Client: Which surface of the target, a bacterial 2Fe-2S ferredoxin-type domain-containing protein, does this nanobody cover? Both chains are numbered sequentially, with no antibody scheme.

Target: MPNIIFIQPDKSEQHISVTSGTSVKDGAVDNSVVGIDANCGGSCACATCHIYIAPEWVGKIEGAEEEENDLLDSATNVQDNSRLSCQIVMTDAMDGLKVYVPVSA

Starting nanobody: QVQLVESGGGLVQAGGSLRLSCAASGRTALIFAVGWFRQAPGKEREFVAAIDFIWRNTYYADSVKGRFTISRDNAKNTVYLQMNSLKPEDTAVYYCAAASGLLYEDITPSDFDYWGQGTQVTVSS

The two are predicted to dock like this:
């Protein structure tokens, strides 16, 4: 089971194991990760699942598609490594994926 | 591959102000923090200030705290160092540097992966 590492603004780490095929957002919500919201009902319509990808992982996962990029334009504090966590589906090759939780606006 | 270009250096009288700029280009998604270091002739490179890009935490050397302010323009991938109340002791080559990981206390040059060419700041008495 691949692990996801969530880094909070206070630099604390949360290590969460999920089955392959689980989205980063679902892993976060199912394990009560603060700062990643389920209010969109899982459709990713409101950019509340915004996260930052660790630099060592940026080239190792598939990039955002056009629809995700359009929705990210409405998020707060978007950086070059921003993604919507609902659009990132875990595989066994992604074990140890590290992501950073934005500060709540 | 990240390129950093410093600008804004020059000659200024003691008590004056300068604003340094660090423009990043290339694979900027690799950048998690930017810092400023300075090196006077015959001395080792010294930490000045840094800002992280994730949470915007700022860090300052004690010698510049209260006089220097680091900030970032998100839209332009540019980091600024506002230097006020300059002293002759601030005379140095100022280097911009970028890190691909989190910064902690005790910031050193080894925490940074990418470096600019430097810009001269000279403070006359």
């Amino acid at each position: 089971m691949p692990n996801i590492i969530f880094i909070q603004p206070d630099k604390s780490e949360q290590h969460i194991s999920v089955t392959s095929g689980t989205s980063v957002k679902d892993g976060a919500v199912d394990n009560s990760v603060v700062g990643i919201d389920a209010n969109c009902g899982g459709s990713c319509a409101c950019a509340t699942c915004h996260i930052y990808i660790a630099p060592e992982w940026v080239g190792k996962i598939e990039g955002a598609e056009e629809e995700e990029n359009d929705l990210l334009d409405s998020a707060t504090n978007v950086q070059d490594n921003s993604r919507l966590s609902c659009q990132i589906v875990m595989t066994d090759a992604m074990d140890g994926l590290k992501v950073y939780v934005p500060v709540s606006a | 591959q990240v390129q950093l270009v410093e600008s804004g250096g020059g000659l200024v009288q003691a008590g004056g102000s300068l604003r340094l700029s660090c423009a990043a280009s290339g694979r900027t998604a690799l950048i998690f923090a930017v810092g400023w270091f300075r090196q006077a002739p015959g001395k080792e490179r010294e930490f000045v200030a840094a800002i992280d890009f994730i949470w915007r935490n700022t860090y300052y050397a004690d010698s510049v705290k209260g006089r220097f302010t680091i900030s970032r323009d998100n839209a332009k991938n540019t980091v600024y160092l506002q230097m006020n109340s300059l002293k002759p002791e601030d005379t140095a080559v100022y280097y911009c540097a970028a890190a691909s990981g989190l910064l902690y206390e005790d910031i050193t040059p080894s925490d940074f992966d990418y470096w600019g060419q430097g810009t001269q700041v000279t403070v006359s008495s």

Consultant: It covers the target strands bearing I7, Q8, K11, Y52, Y100 and V101, a helix at P55, and loop residues including P9, Q79, D80 and V103. The structures are computed, as is every judgment that binding rises, falls or holds. Each trial is compared with the parent sequence, which is replaced only when a variant outranks it.

Client: What does R56->L do? This CDR2 arginine only grazes target N77.

Consultant: The ranking is about the same, so the parent sequence stays. Leucine grazes N77 too, suggesting that the charge adds little here.

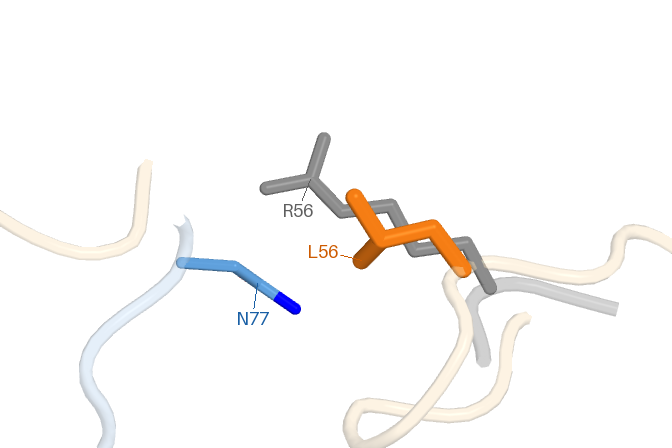
R56->L beside target N77, with the old side chain gray, the new one orange and target residues blue. Here and below, any dashes link polar atoms that lie close in one sampled model; some don't hold up in repeat predictions, and the text doesn't count them.

Client: And Y59->N, also in CDR2? The tyrosine brushes target K11.

Consultant: Predicted binding is weaker. The variant has no reliable pose, and so faint an original contact does little to explain the loss.

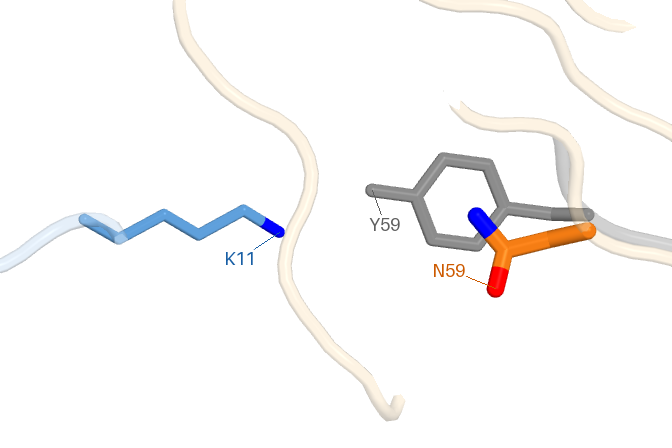
Y59->N with target K11.

Client: N57->D changes a CDR2 residue with no consistent target contact. What happens?

Consultant: It makes little difference in silico and is not kept. Aspartate finds no steady partner either, although binder W55 now rests against target K11.

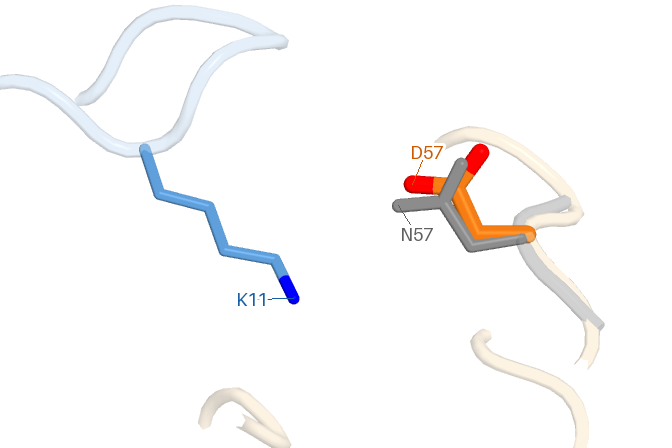
N57->D with target K11.

Client: What about W55->N? This CDR2 tryptophan lies against target I7, Q8, P9, Y100 and V103, and hydrogen-bonds to the backbone of V101.

Consultant: That is expected to hurt. No dependable pose emerges. Asparagine can form hydrogen bonds, but probably cannot replace a broad ring covering this largely nonpolar patch.

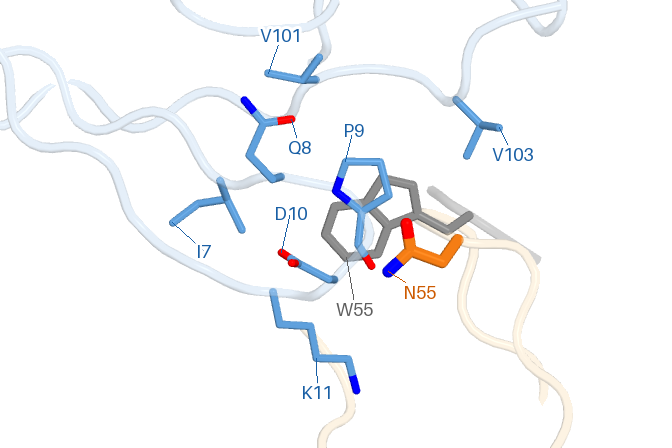
W55->N laid onto the parent sequence's pose, with target I7, Q8, P9, D10, K11, V101 and V103.

Client: How does L30->Y + Y59->D fare? L30 in CDR1 rests on target P55, and Y59 brushes target K11.

Consultant: The pair ranks worse. Its placement on the target is uncertain, and neither substitution can be blamed separately.

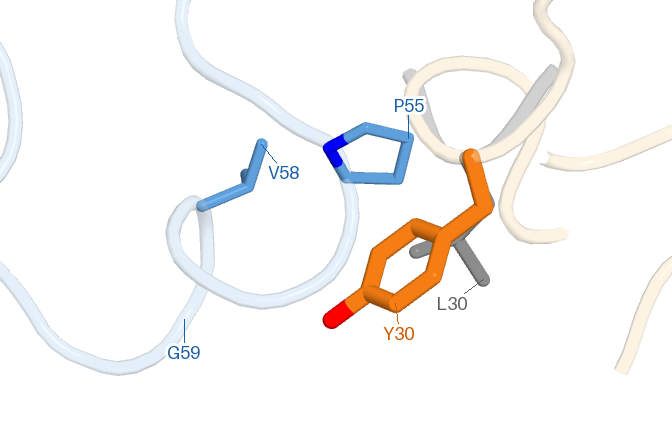
L30->Y, one of the paired substitutions, with target P55, V58 and G59.

Client: In CDR3, Y104 leans on target K11. What comes of Y104->D?

Consultant: Predicted binding is essentially unchanged, and the parent sequence stands. Aspartate only skims K11, so placing an opposite charge near that lysine brings no evident benefit.

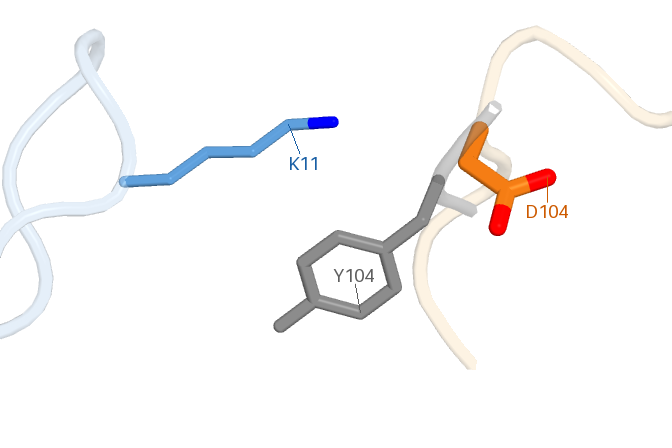
Y104->D with target K11.

Client: And L102->M, where the CDR3 leucine sits against target Y100?

Consultant: It ranks far better and becomes the parent sequence. Methionine keeps Y100 and also reaches target I7 and K11, while binder F32 loses touch with target A54 and P55. A longer, flexible, unbranched side chain seems to fit across these strand residues more fully.

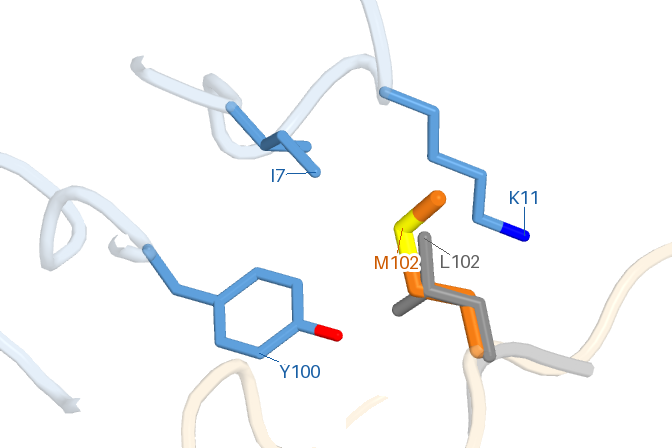
L102->M with target I7, K11 and Y100.

Client: What does L30->I do to the leucine's contact with target P55?

Consultant: Predicted binding is much weaker. Isoleucine still meets P55, and binder F32 regains target A54 and P55, so the contacts do not explain the drop. Branching closer to the backbone may suit this loop poorly.

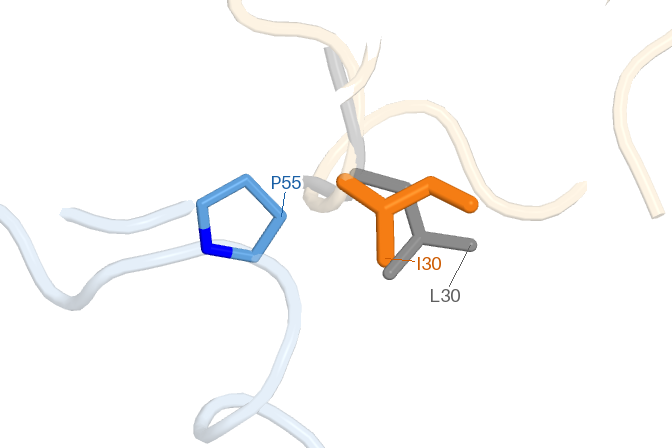
L30->I with target P55.

Client: L103 in CDR3 hydrogen-bonds to target K11 through its backbone. How about L103->F?

Consultant: It underperforms in silico. The backbone bond survives, but binder Y104 no longer rests on K11. The added bulk may disturb its neighbor without offering a contact of its own.

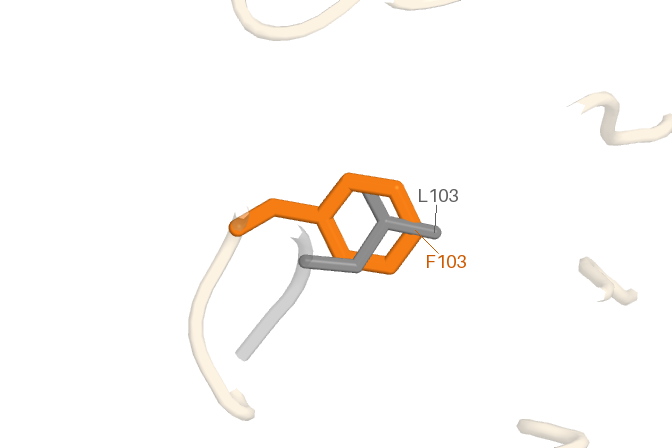
L103->F, with no target residue near enough to be drawn.

Client: What about F32->Y in CDR1? The phenylalanine currently lies against target Y100.

Consultant: This ranks worse. Tyrosine touches target P55, E56 and Y100, hydrogen-bonding to the latter two, and binder I54 gains P55. However, binder T28 loses its bond to target D80, and binder A29 leaves target V58 and D80. Accommodating the hydroxyl may pull the start of CDR1 away, costing more than the new bonds provide.

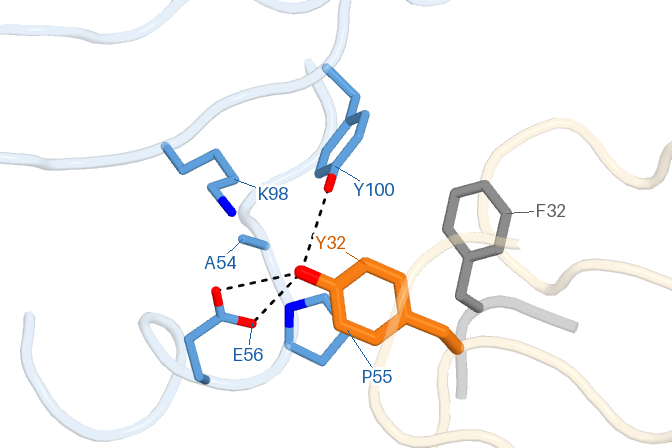
F32->Y with target A54, P55, E56, K98 and Y100.

Client: And F53->L? This CDR2 residue uses its backbone to hydrogen-bond to target N77 and Q79.

Consultant: Predicted binding is stronger, and the substitution is carried forward. Leucine preserves those bonds and also nestles against Q79, perhaps because it fits beside that loop more easily than a rigid ring.

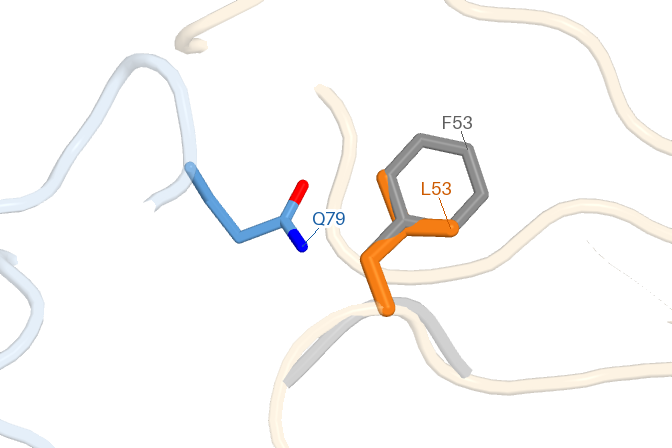
F53->L with target Q79.

Client: Next door, I54 contacts target Y52 and Y100, and its backbone bonds to target N77. What does I54->L do?

Consultant: It ranks far worse, and no trustworthy pose is found. These side chains have the same size and similar hydrophobicity, so isoleucine's shape probably matters, either against the tyrosines or in holding CDR2.

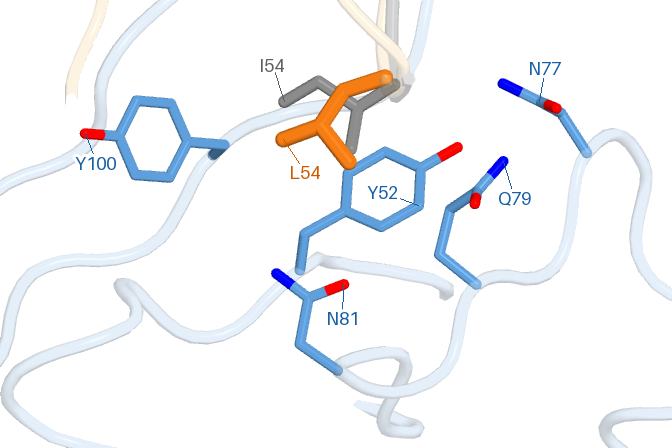
I54->L with target Y52, N77, Q79, N81 and Y100.

Client: How does L30->F go, again at the contact with target P55?

Consultant: It is expected to hurt badly. The ring makes only glancing contact with P55. Together with the isoleucine result, this suggests that the position needs leucine's particular shape as well as a nonpolar surface.

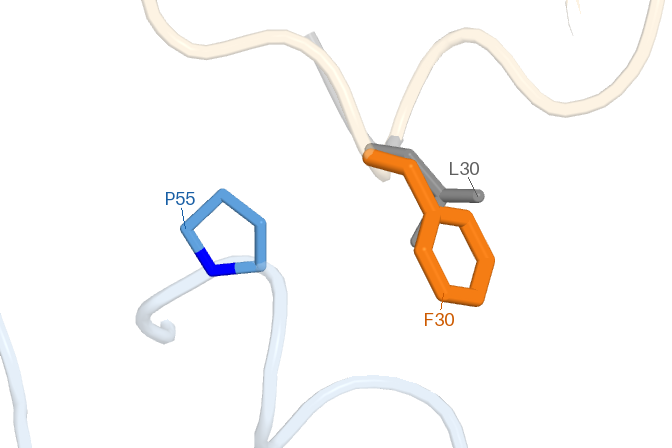
L30->F with target P55.

Client: S100 in the binder's CDR3 now just brushes target P55. What about S100->N?

Consultant: Predicted binding is weaker. Asparagine settles against P55, binder L30 gains target V58, and binder F32 regains target A54 and P55. But binder M102 loses target I7 and K11. The larger residue may shift the nanobody toward the helix at the expense of more useful strand contacts.

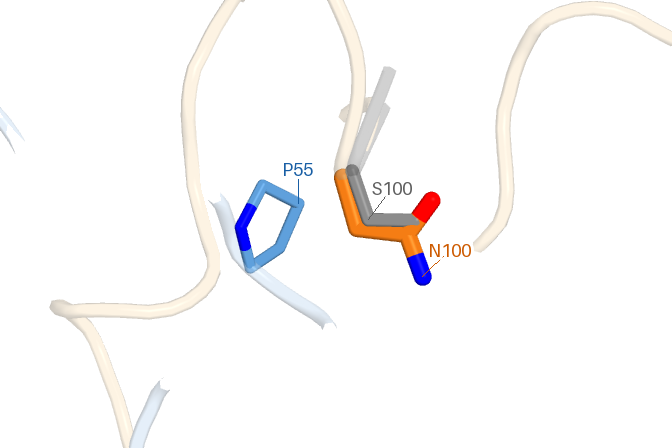
S100->N with target P55.

Client: And R56->L + Y104->F? At this point R56 hydrogen-bonds to target N77, and Y104 leans on target K11.

Consultant: The pair outperforms the parent sequence in silico, and both substitutions are adopted. L56 has no steady contact, while F104 stays on K11. In the binder's framework, R72 switches its hydrogen bond from target Q79 to N77, and N74 bonds to the backbone of target V78. That rearrangement may contribute. R56->L alone was neutral in an earlier background, but that does not establish that Y104->F deserves the credit.

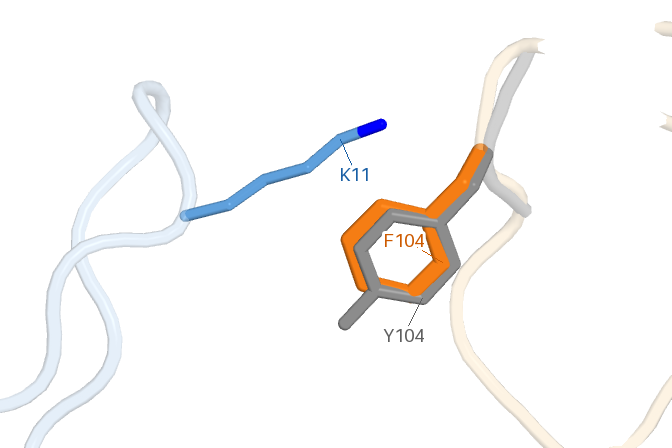
Y104->F, one of the paired substitutions, with target K11.

Client: Binder N57 now grazes target K11. What happens with N57->W?

Consultant: It ranks worse, despite a new hydrogen bond to the backbone of target P9. The contacts offer no clear explanation, though a bulky ring may be awkward here where asparagine and aspartate are tolerated.

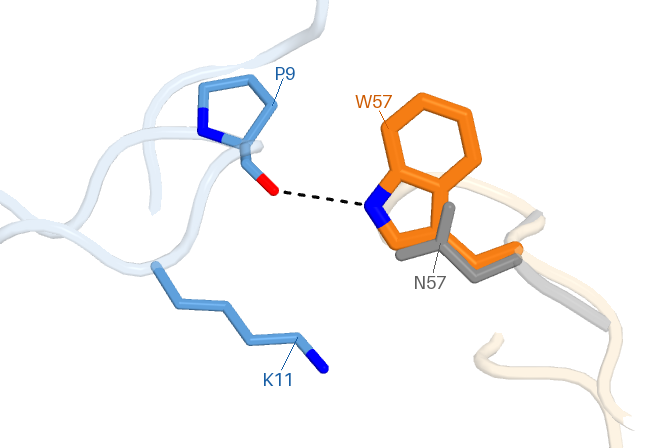
N57->W with target P9 and K11.

Client: What does F32->M do, with the phenylalanine still against target Y100?

Consultant: It is expected to help, and joins the parent sequence. Methionine touches both P55 and Y100 on the target, and binder W55 adds target K11. A flexible, nonpolar chain may bridge helix and strand without the displacement of CDR1 seen with tyrosine.

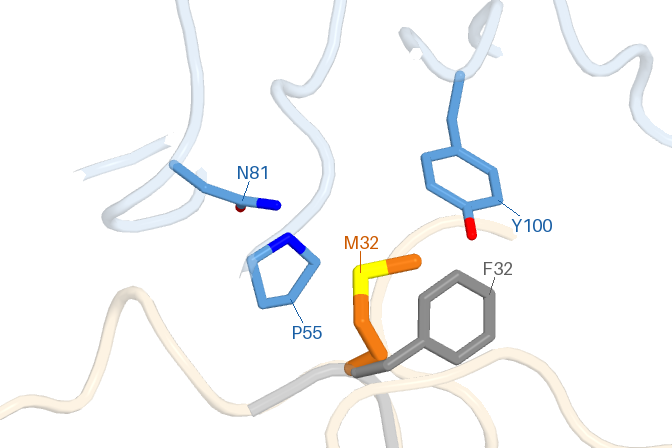
F32->M with target P55, N81 and Y100.

Client: How about L53->M + Y59->L? The L53 backbone bonds to target N77, and Y59 now hydrogen-bonds to target K11.

Consultant: Predicted binding is far weaker, so both are dropped. M53 retains the backbone bond, but L59 has no steady partner and binder W55 loses K11. Weakened contact around that lysine is a plausible cause, consistent with Y59->N, although this trial cannot separate the substitutions.

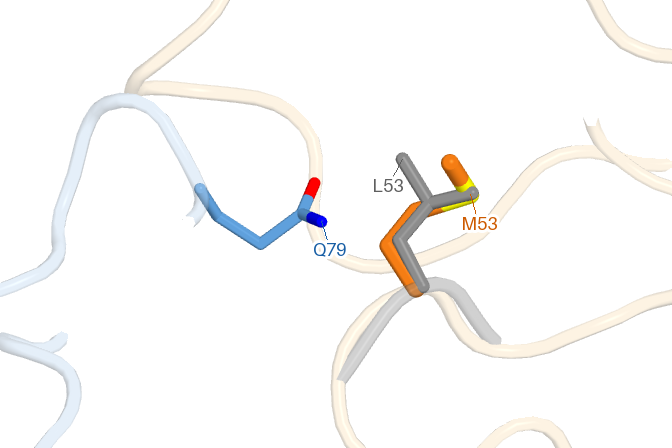
L53->M, one of the paired substitutions, with target Q79.

Client: Which design is best overall?

Consultant: The one carrying F32->M + F53->L + R56->L + L102->M + Y104->F. It ranks far better than the start, and its interface is predicted with confidence.

Final nanobody: QVQLVESGGGLVQAGGSLRLSCAASGRTALIMAVGWFRQAPGKEREFVAAIDLIWLNTYYADSVKGRFTISRDNAKNTVYLQMNSLKPEDTAVYYCAAASGMLFEDITPSDFDYWGQGTQVTVSS

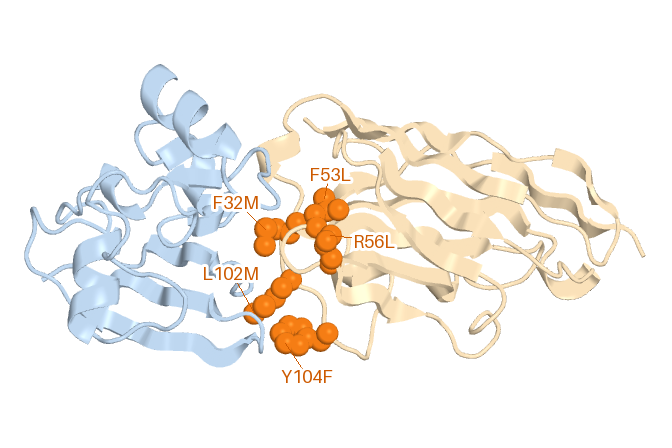
The final complex, with the target pale blue, the binder pale orange and side chains that differ from the start as orange spheres.

Client: So what does this target want from a binder?

Consultant: The predictions favor well-fitted nonpolar side chains around target I7, K11, Y52, P55 and Y100. On the binder, that means a broad tryptophan at 55, isoleucine at 54, leucine at 30 and flexible methionines at 32 and 102. Leucine is preferred to phenylalanine at 53 and 103, and a small serine to asparagine at 100.

Hydrogen bonds complete the modelled interface: binder T28 to target D80, binder R72 and the backbones of 53 and 54 to target N77, binder W55 to the target V101 backbone, and binder Y59 and the 103 backbone to target K11. Binder positions 56 and 104 are more tolerant, with leucine and phenylalanine favored together.

The predictions argue against replacing W55 or Y59, reshaping the side chains at 30 or 54, and adding bulk at 57, 100 or 103. They also discourage trading established contacts for new hydrogen bonds, as tyrosine does at binder position 32.